The target is a winged helix-turn-helix protein.

Target sequence: MSTLNNENLLKPKSQQERVIAVCSDGKYRTLDDIQREIKKRFNQFDTTPAISAKLRETGRLFKYGYVKDKYHKINEKTKKACYYYTLKRVSNERS

Starting binder: SSINPEEIFKKGGIAGLIDVLKDVIESDVPNAEEILDSTNKIIAKMANAAASGAGSKLSKEEQEQLKELNMLADELYDIIEERLKKKKS

Predicted starting complex, target first:
């Protein structure tokens, strides 16, 4: 079982950890926004297909305690979908 | 299982994997989650290699194919997640 601690969130050691560090704050973001945050926080360039693939790796995310969630909006002018992504904690309903 | 994304990629590249994922999406294959996991690793490796500039550049055609493959992987993810939700009911 692997869990992120505060130091790993500030200094992630892998592409997976960078994606988790950005996406685990409860905000929904486009892949482009996630890429920009990774560059801003960690001075690393992760491509959007790689970020998307990391968000789909359910088994690894579950070991870190996260699950993917997404929604989309349709741009009325272009008829194209714009997708927004986040990671949610799997066991966070007790308080 | 008979479907091995790494072997398919080795033989037919991105295009071969696209064709197989389309079939997996349309079929109820028992190892769909394993197929998706392997495909995700291939996508990440290709995207990372292309970004680094280290010897492996994608052609314009391969870039479009990688986008399509990524879209199909997202669709397969949705299908698998929907199946898992139905098991809880």

All structures here are models, and every statement about binding is a prediction drawn from them, not a measurement.

Introduced into the starting binder, L36V+D78N gives a far lower predicted affinity. The mutant has no reliable pose. In the starting design, which remains the template, binder Leu36 only grazes target Arg56, while binder Asp78 forms a salt bridge with target Lys70. Losing that charge is a plausible cause, but the swaps are not separated.

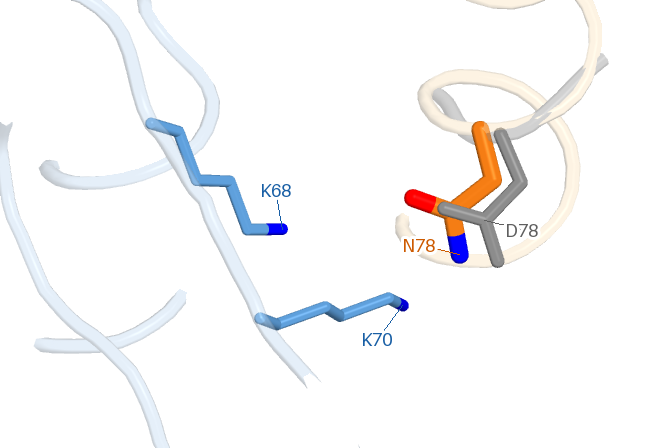
D78N laid onto the earlier pose near target Lys68 and Lys70, with the old side chain gray, the new one orange and target residues blue. Only one of the repeated predictions is pictured each time, with dashes for its possible hydrogen bonds; the discussion ignores those that don't recur across predictions.

The A44M+Y77K mutant is predicted to bind about as well as the template. On binder helix 3, Met44 packs against target Ala53 and Lys54, where alanine hardly reached the surface. On helix 4, Lys77 gives up the tyrosine's contact with target Lys68, but still lies against Arg56 and hydrogen-bonds to Thr58. Gains and losses may cancel, and neither swap is kept.

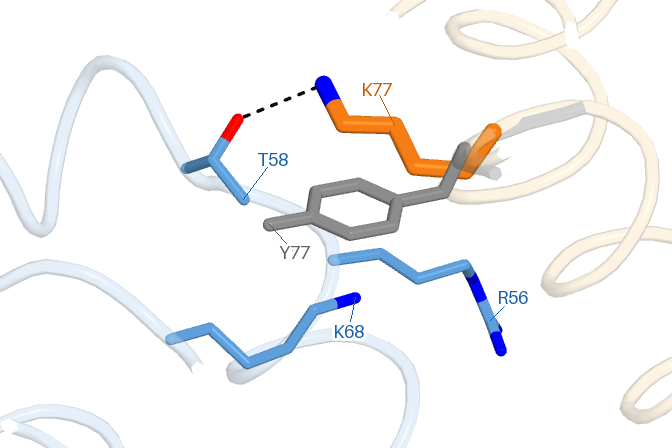
Y77K with target Arg56, Thr58 and Lys68.

With N40D+N48D, predicted binding goes up sharply. Binder Asn40 offered target Arg56 a hydrogen bond, whereas Asp40 forms salt bridges with Arg56 and Arg60 and packs against Ala53 and Arg56. Binder Asp48 keeps the asparagine's hydrogen bond to target Gln15. The contacts point toward position 40, where a carboxylate suits the arginines, though both swaps may contribute. This mutant becomes the template.

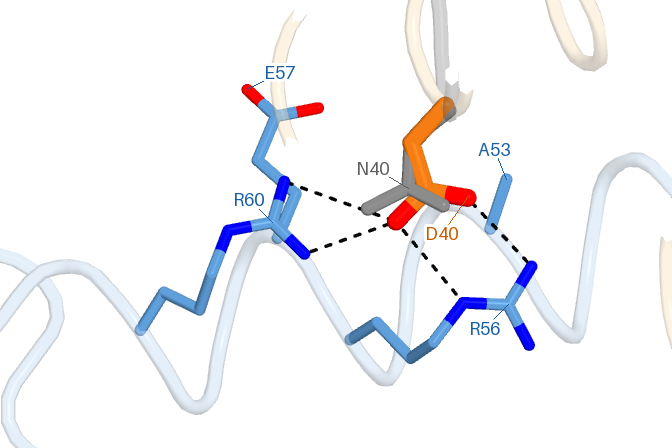
N40D with target Ala53, Arg56, Glu57 and Arg60.

For D40N+L66I, the predicted direction is steeply downward. Binder Ile66 rests on target Pro49 just as leucine did, but Asn40 trades its salt bridges for a hydrogen bond to target Arg56. Binder Asp74 also loses its hold on target Lys70. Weaker charge pairing is the likeliest explanation.

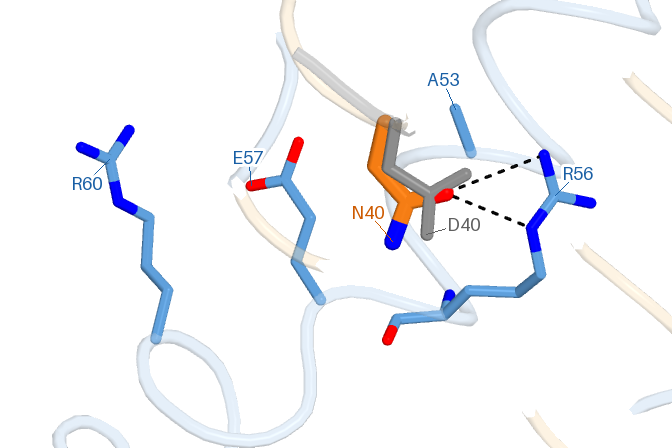
D40N with target Ala53, Arg56, Glu57 and Arg60.

Mutant I43R+D74K is predicted to be strongly affinity-lowering. It cannot be placed on the target with confidence. In the template, binder Ile43 packs on target Pro49, and binder Asp74 pairs with target Arg56, Lys68 and Lys70 while hydrogen-bonding to Tyr85. A lysine amid those positive charges should be repelled, although the new arginine may share the blame.

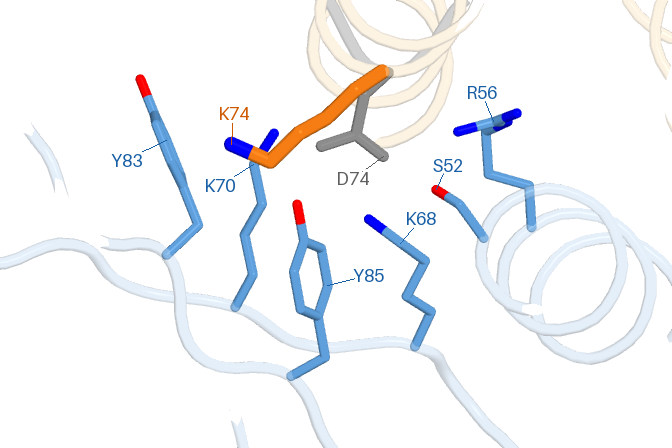
D74K laid onto the earlier pose, with target Arg56, Lys68, Lys70 and Tyr85.

Introducing D74E+Y77D compromises the modeled affinity. Binder Glu74 preserves the aspartate's salt bridges and adds packing on target Tyr83 and Tyr85. Binder Asp77 gains a salt bridge to target Lys68 but loses the ring's packing on Lys68 and Arg60. Elsewhere, binder Asp48 lets go of target Gln15, and binder Asp40 stops packing on target Arg56. Extra charge pairing apparently does not make up for these losses.

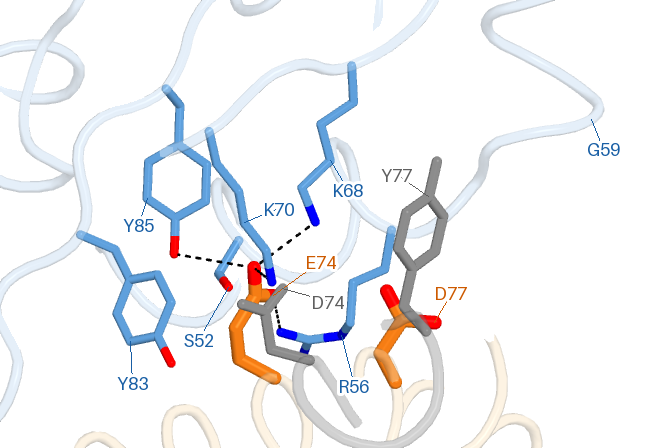
D74E+Y77D with target Arg56, Lys68, Lys70, Tyr83 and Tyr85.

The E26K+A47S mutant is predicted to bind better. Binder Ser47 keeps the alanine's packing against target Thr47 and Ala50 and adds a hydrogen bond to that threonine, as a small hydroxyl side chain can do without crowding. Position 26, on binder helix 2, has no lasting target contact in either form. Serine offers the visible explanation, though it is not tested alone. Both swaps enter the template.

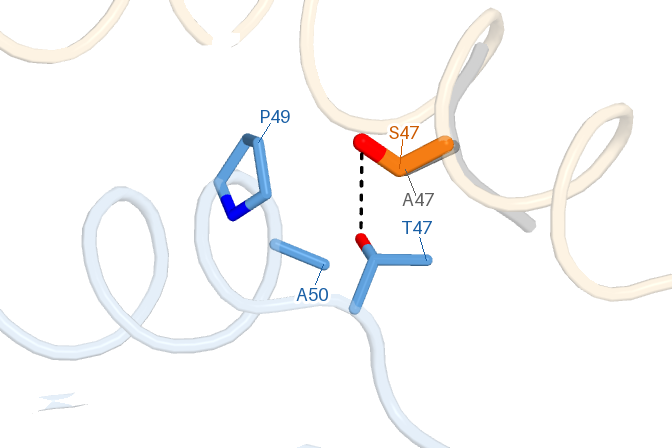
A47S with target Thr47, Pro49 and Ala50.

With L36P+D40I, expected binding falls a long way. No trustworthy pose emerges. Proline is liable to disrupt binder helix 3, and isoleucine cannot reproduce the salt bridge from binder Asp40 to target Arg56. Either could account for the result.

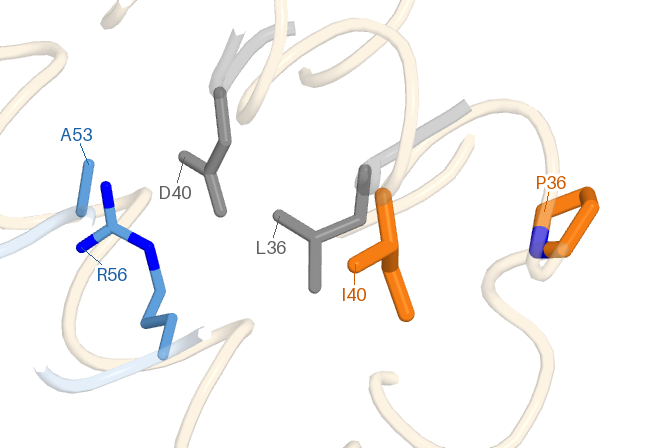
L36P+D40I laid onto the earlier pose, with target Ala53 and Arg56.

For Y77N+S89Q, the prediction points far downward. Binder Asn77 still touches target Arg56 but no longer packs on Lys68, and binder Asp74 loses its salt bridge to that same lysine. Position 89, at the binder's tail, makes no steady contact before or after, so suspicion falls on the loss of the tyrosine.

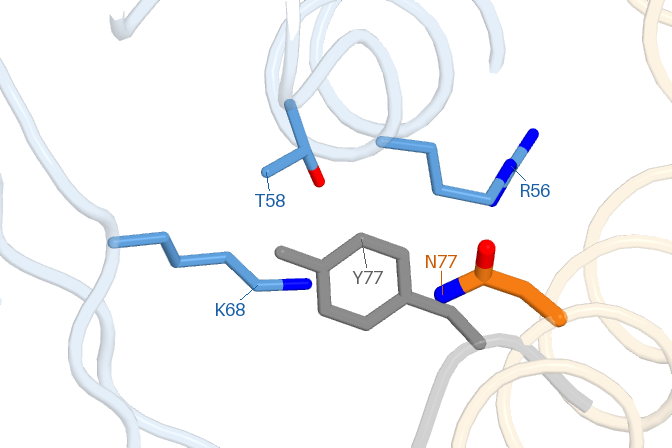
Y77N with target Arg56, Thr58 and Lys68.

Mutant A73G+D78F comes out as strongly affinity-lowering in the model. Its pose is too uncertain to read. Binder Ala73 only brushed target Arg56, though glycine may loosen helix 4, and phenylalanine removes the salt bridge from binder Asp78 to target Lys70. As with D78N, the charge looks valuable, but a second swap clouds the inference.

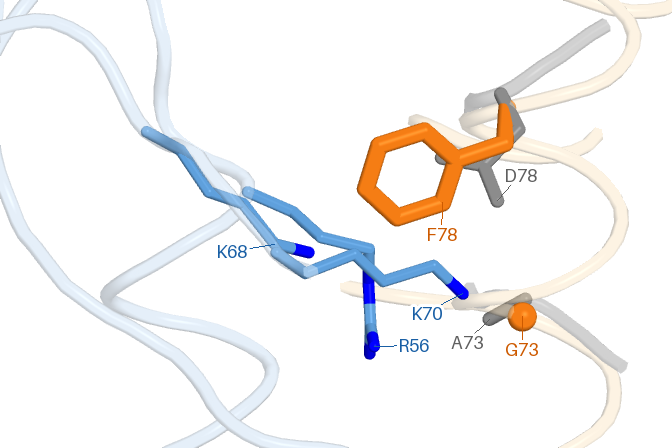
A73G+D78F with target Arg56, Lys68 and Lys70.

Introduced alone, Y77N gives a much weaker predicted affinity. The binder's asparagine again keeps contact with target Arg56 and loses Lys68, so this swap needs no help from S89Q to do harm. Position 77 seems to need reach: tyrosine, or the lysine tried earlier, can lie along the target's long side chains, while the short asparagine and aspartate cover less.

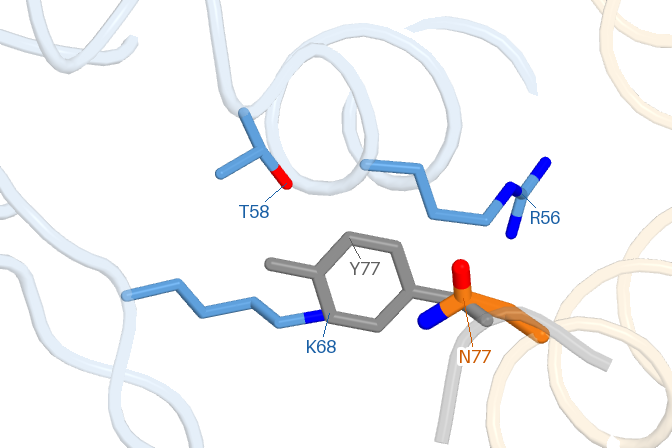
Y77N with target Arg56, Thr58 and Lys68.

The single mutant D40N is predicted to bind far worse. Binder Asn40 still packs on target Ala53, but its salt bridge to Arg56 becomes a hydrogen bond. Binder Leu66 also slips off target Pro49, and binder Asn70 loses its bond to target Ser52. Since amide and acid are nearly the same size, this is good evidence that the charge itself matters.

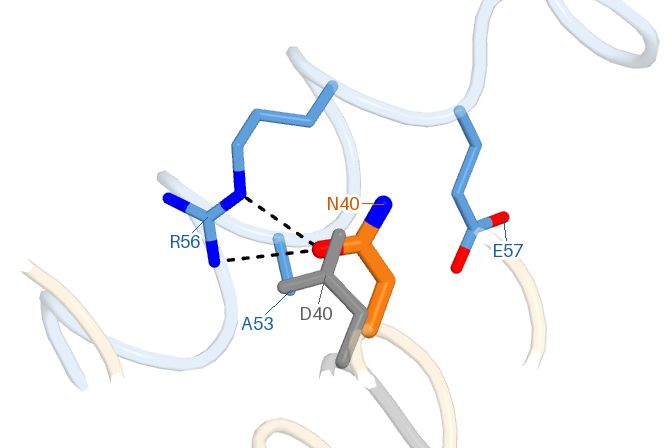
D40N with target Ala53, Arg56 and Glu57.

With I43M+N70Q, predicted binding drops heavily. The model finds no dependable pose. In the template, binder Ile43 and Asn70 both pack on target Pro49, and the asparagine hydrogen-bonds to target Ser52 and Arg56. Longer side chains may upset this fit, but the cause cannot be assigned to either swap.

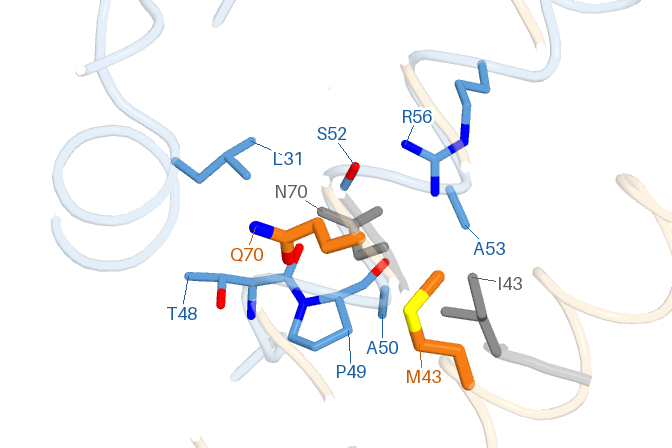
I43M+N70Q with target Pro49, Ser52, Ala53 and Arg56.

For S47M, the computed direction is sharply downward. Binder Met47 still packs on target Thr47 and Ala50, but the hydrogen bond to the threonine is gone, and binder Ala51 loses contact with target Phe45. Because alanine was tolerated here, bulk is probably much of the problem, holding the end of helix 3 away from the target.

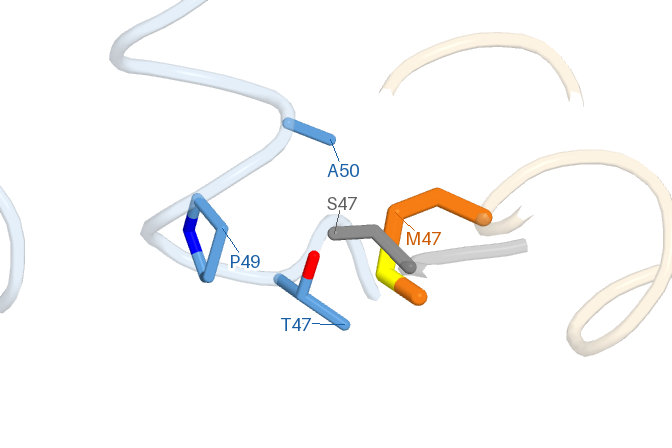
S47M with target Thr47, Pro49 and Ala50.

Mutant I43K+A73G is predicted to be roughly affinity-preserving. Binder Lys43 retains packing on target Pro49 and hydrogen-bonds to Ser52, at the price of sitting near the like charge of Arg56. The backbone of binder Gly73 bonds to that arginine. Binder Asn70 shifts from target Ser52 and Arg56 to Leu31 and Thr48, and binder Tyr77 leaves target Lys68. The interface seems to rearrange without net benefit, so the template stays.

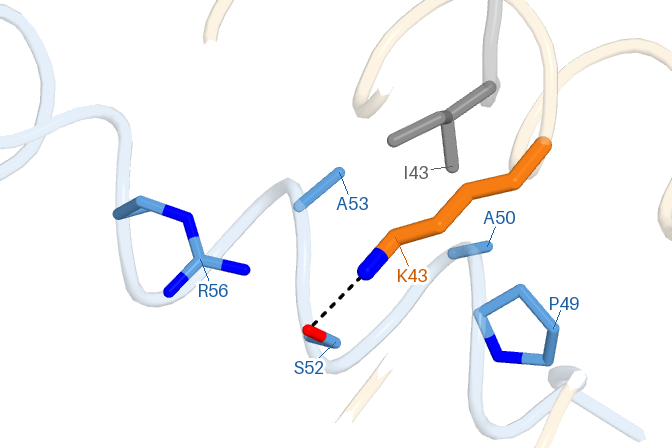
I43K with target Pro49, Ser52 and Arg56.

Introducing S47A+N70D leaves the modeled affinity about the same. Binder Ala47 loses the hydrogen bond to target Thr47 and packs on Pro49 instead. Binder Asp70 gives up packing on that proline, but keeps the bond to target Ser52 and gains a salt bridge to Arg56. One swap may offset the other, and neither is carried forward.

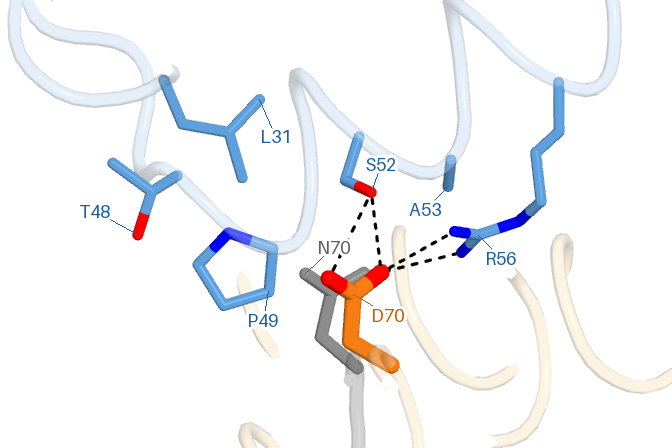
N70D with target Pro49, Ser52 and Arg56.

The I80V mutant is predicted to bind better. Neither side chain at this position on binder helix 4 makes steady contact with the target, so its contacts do not explain the gain. The swap is kept.

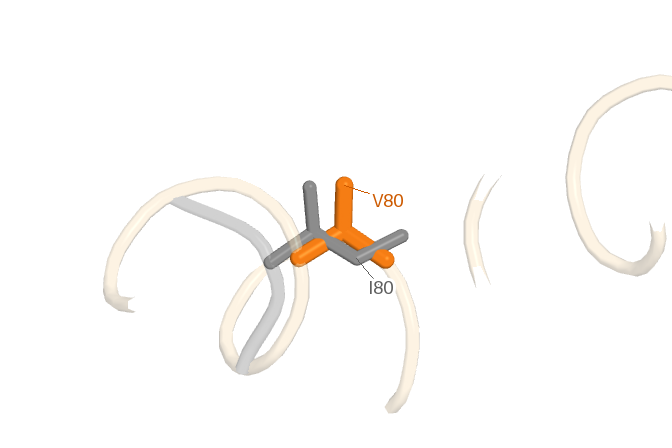
I80V, with no target residue close enough to be drawn.

The best design overall carries E26K+N40D+A47S+N48D+I80V. It has a confidently modeled interface and is predicted to bind far better than the starting binder.

Final binder: SSINPEEIFKKGGIAGLIDVLKDVIKSDVPNAEEILDSTDKIIAKMSDAAASGAGSKLSKEEQEQLKELNMLADELYDIVEERLKKKKS

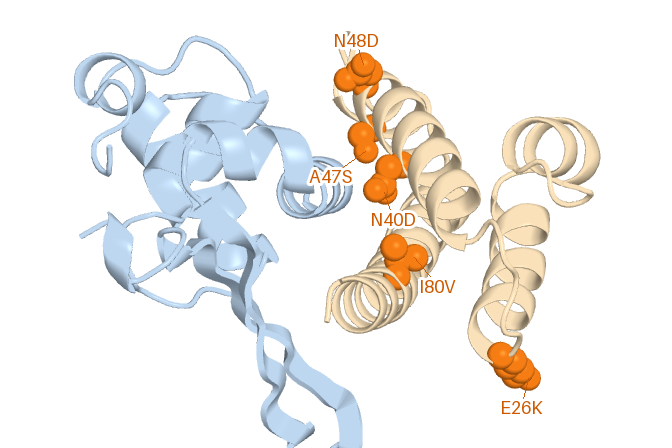
The final complex, with the target pale blue, the binder pale orange and side chains that differ from the start as orange spheres.

The predictions favor a binder whose helices 3 and 4 present acidic side chains to the target's basic patch. Binder Asp40 pairs with target Arg56 and is the best-supported requirement, since even asparagine falls far short. Binder Asp74 engages target Arg56, Lys68, Lys70 and Tyr85, and binder Asp78 reinforces the pairing with that Lys70, though neither is tested alone. Position 77 favors a long or aromatic side chain, with tyrosine packing on target Arg56 and Lys68 and, in the final model, hydrogen-bonding to Thr58.

Beside this patch, the models favor a close fit. Binder Ile43 and Leu66 cover target Pro49, binder Ala51 meets target Phe45, and binder Met71 rests on target Tyr83. Binder position 47 should be small, with serine able to bond to target Thr47, and binder position 70 suits a short polar residue, asparagine or perhaps aspartate, facing target Ser52 and Arg56. The predictions argue most directly against neutralizing position 40, adding bulk at 47 or shortening 77 to asparagine. On evidence from paired swaps, they also discourage positive charge at 74, loss of the acid at 78 and proline within helix 3.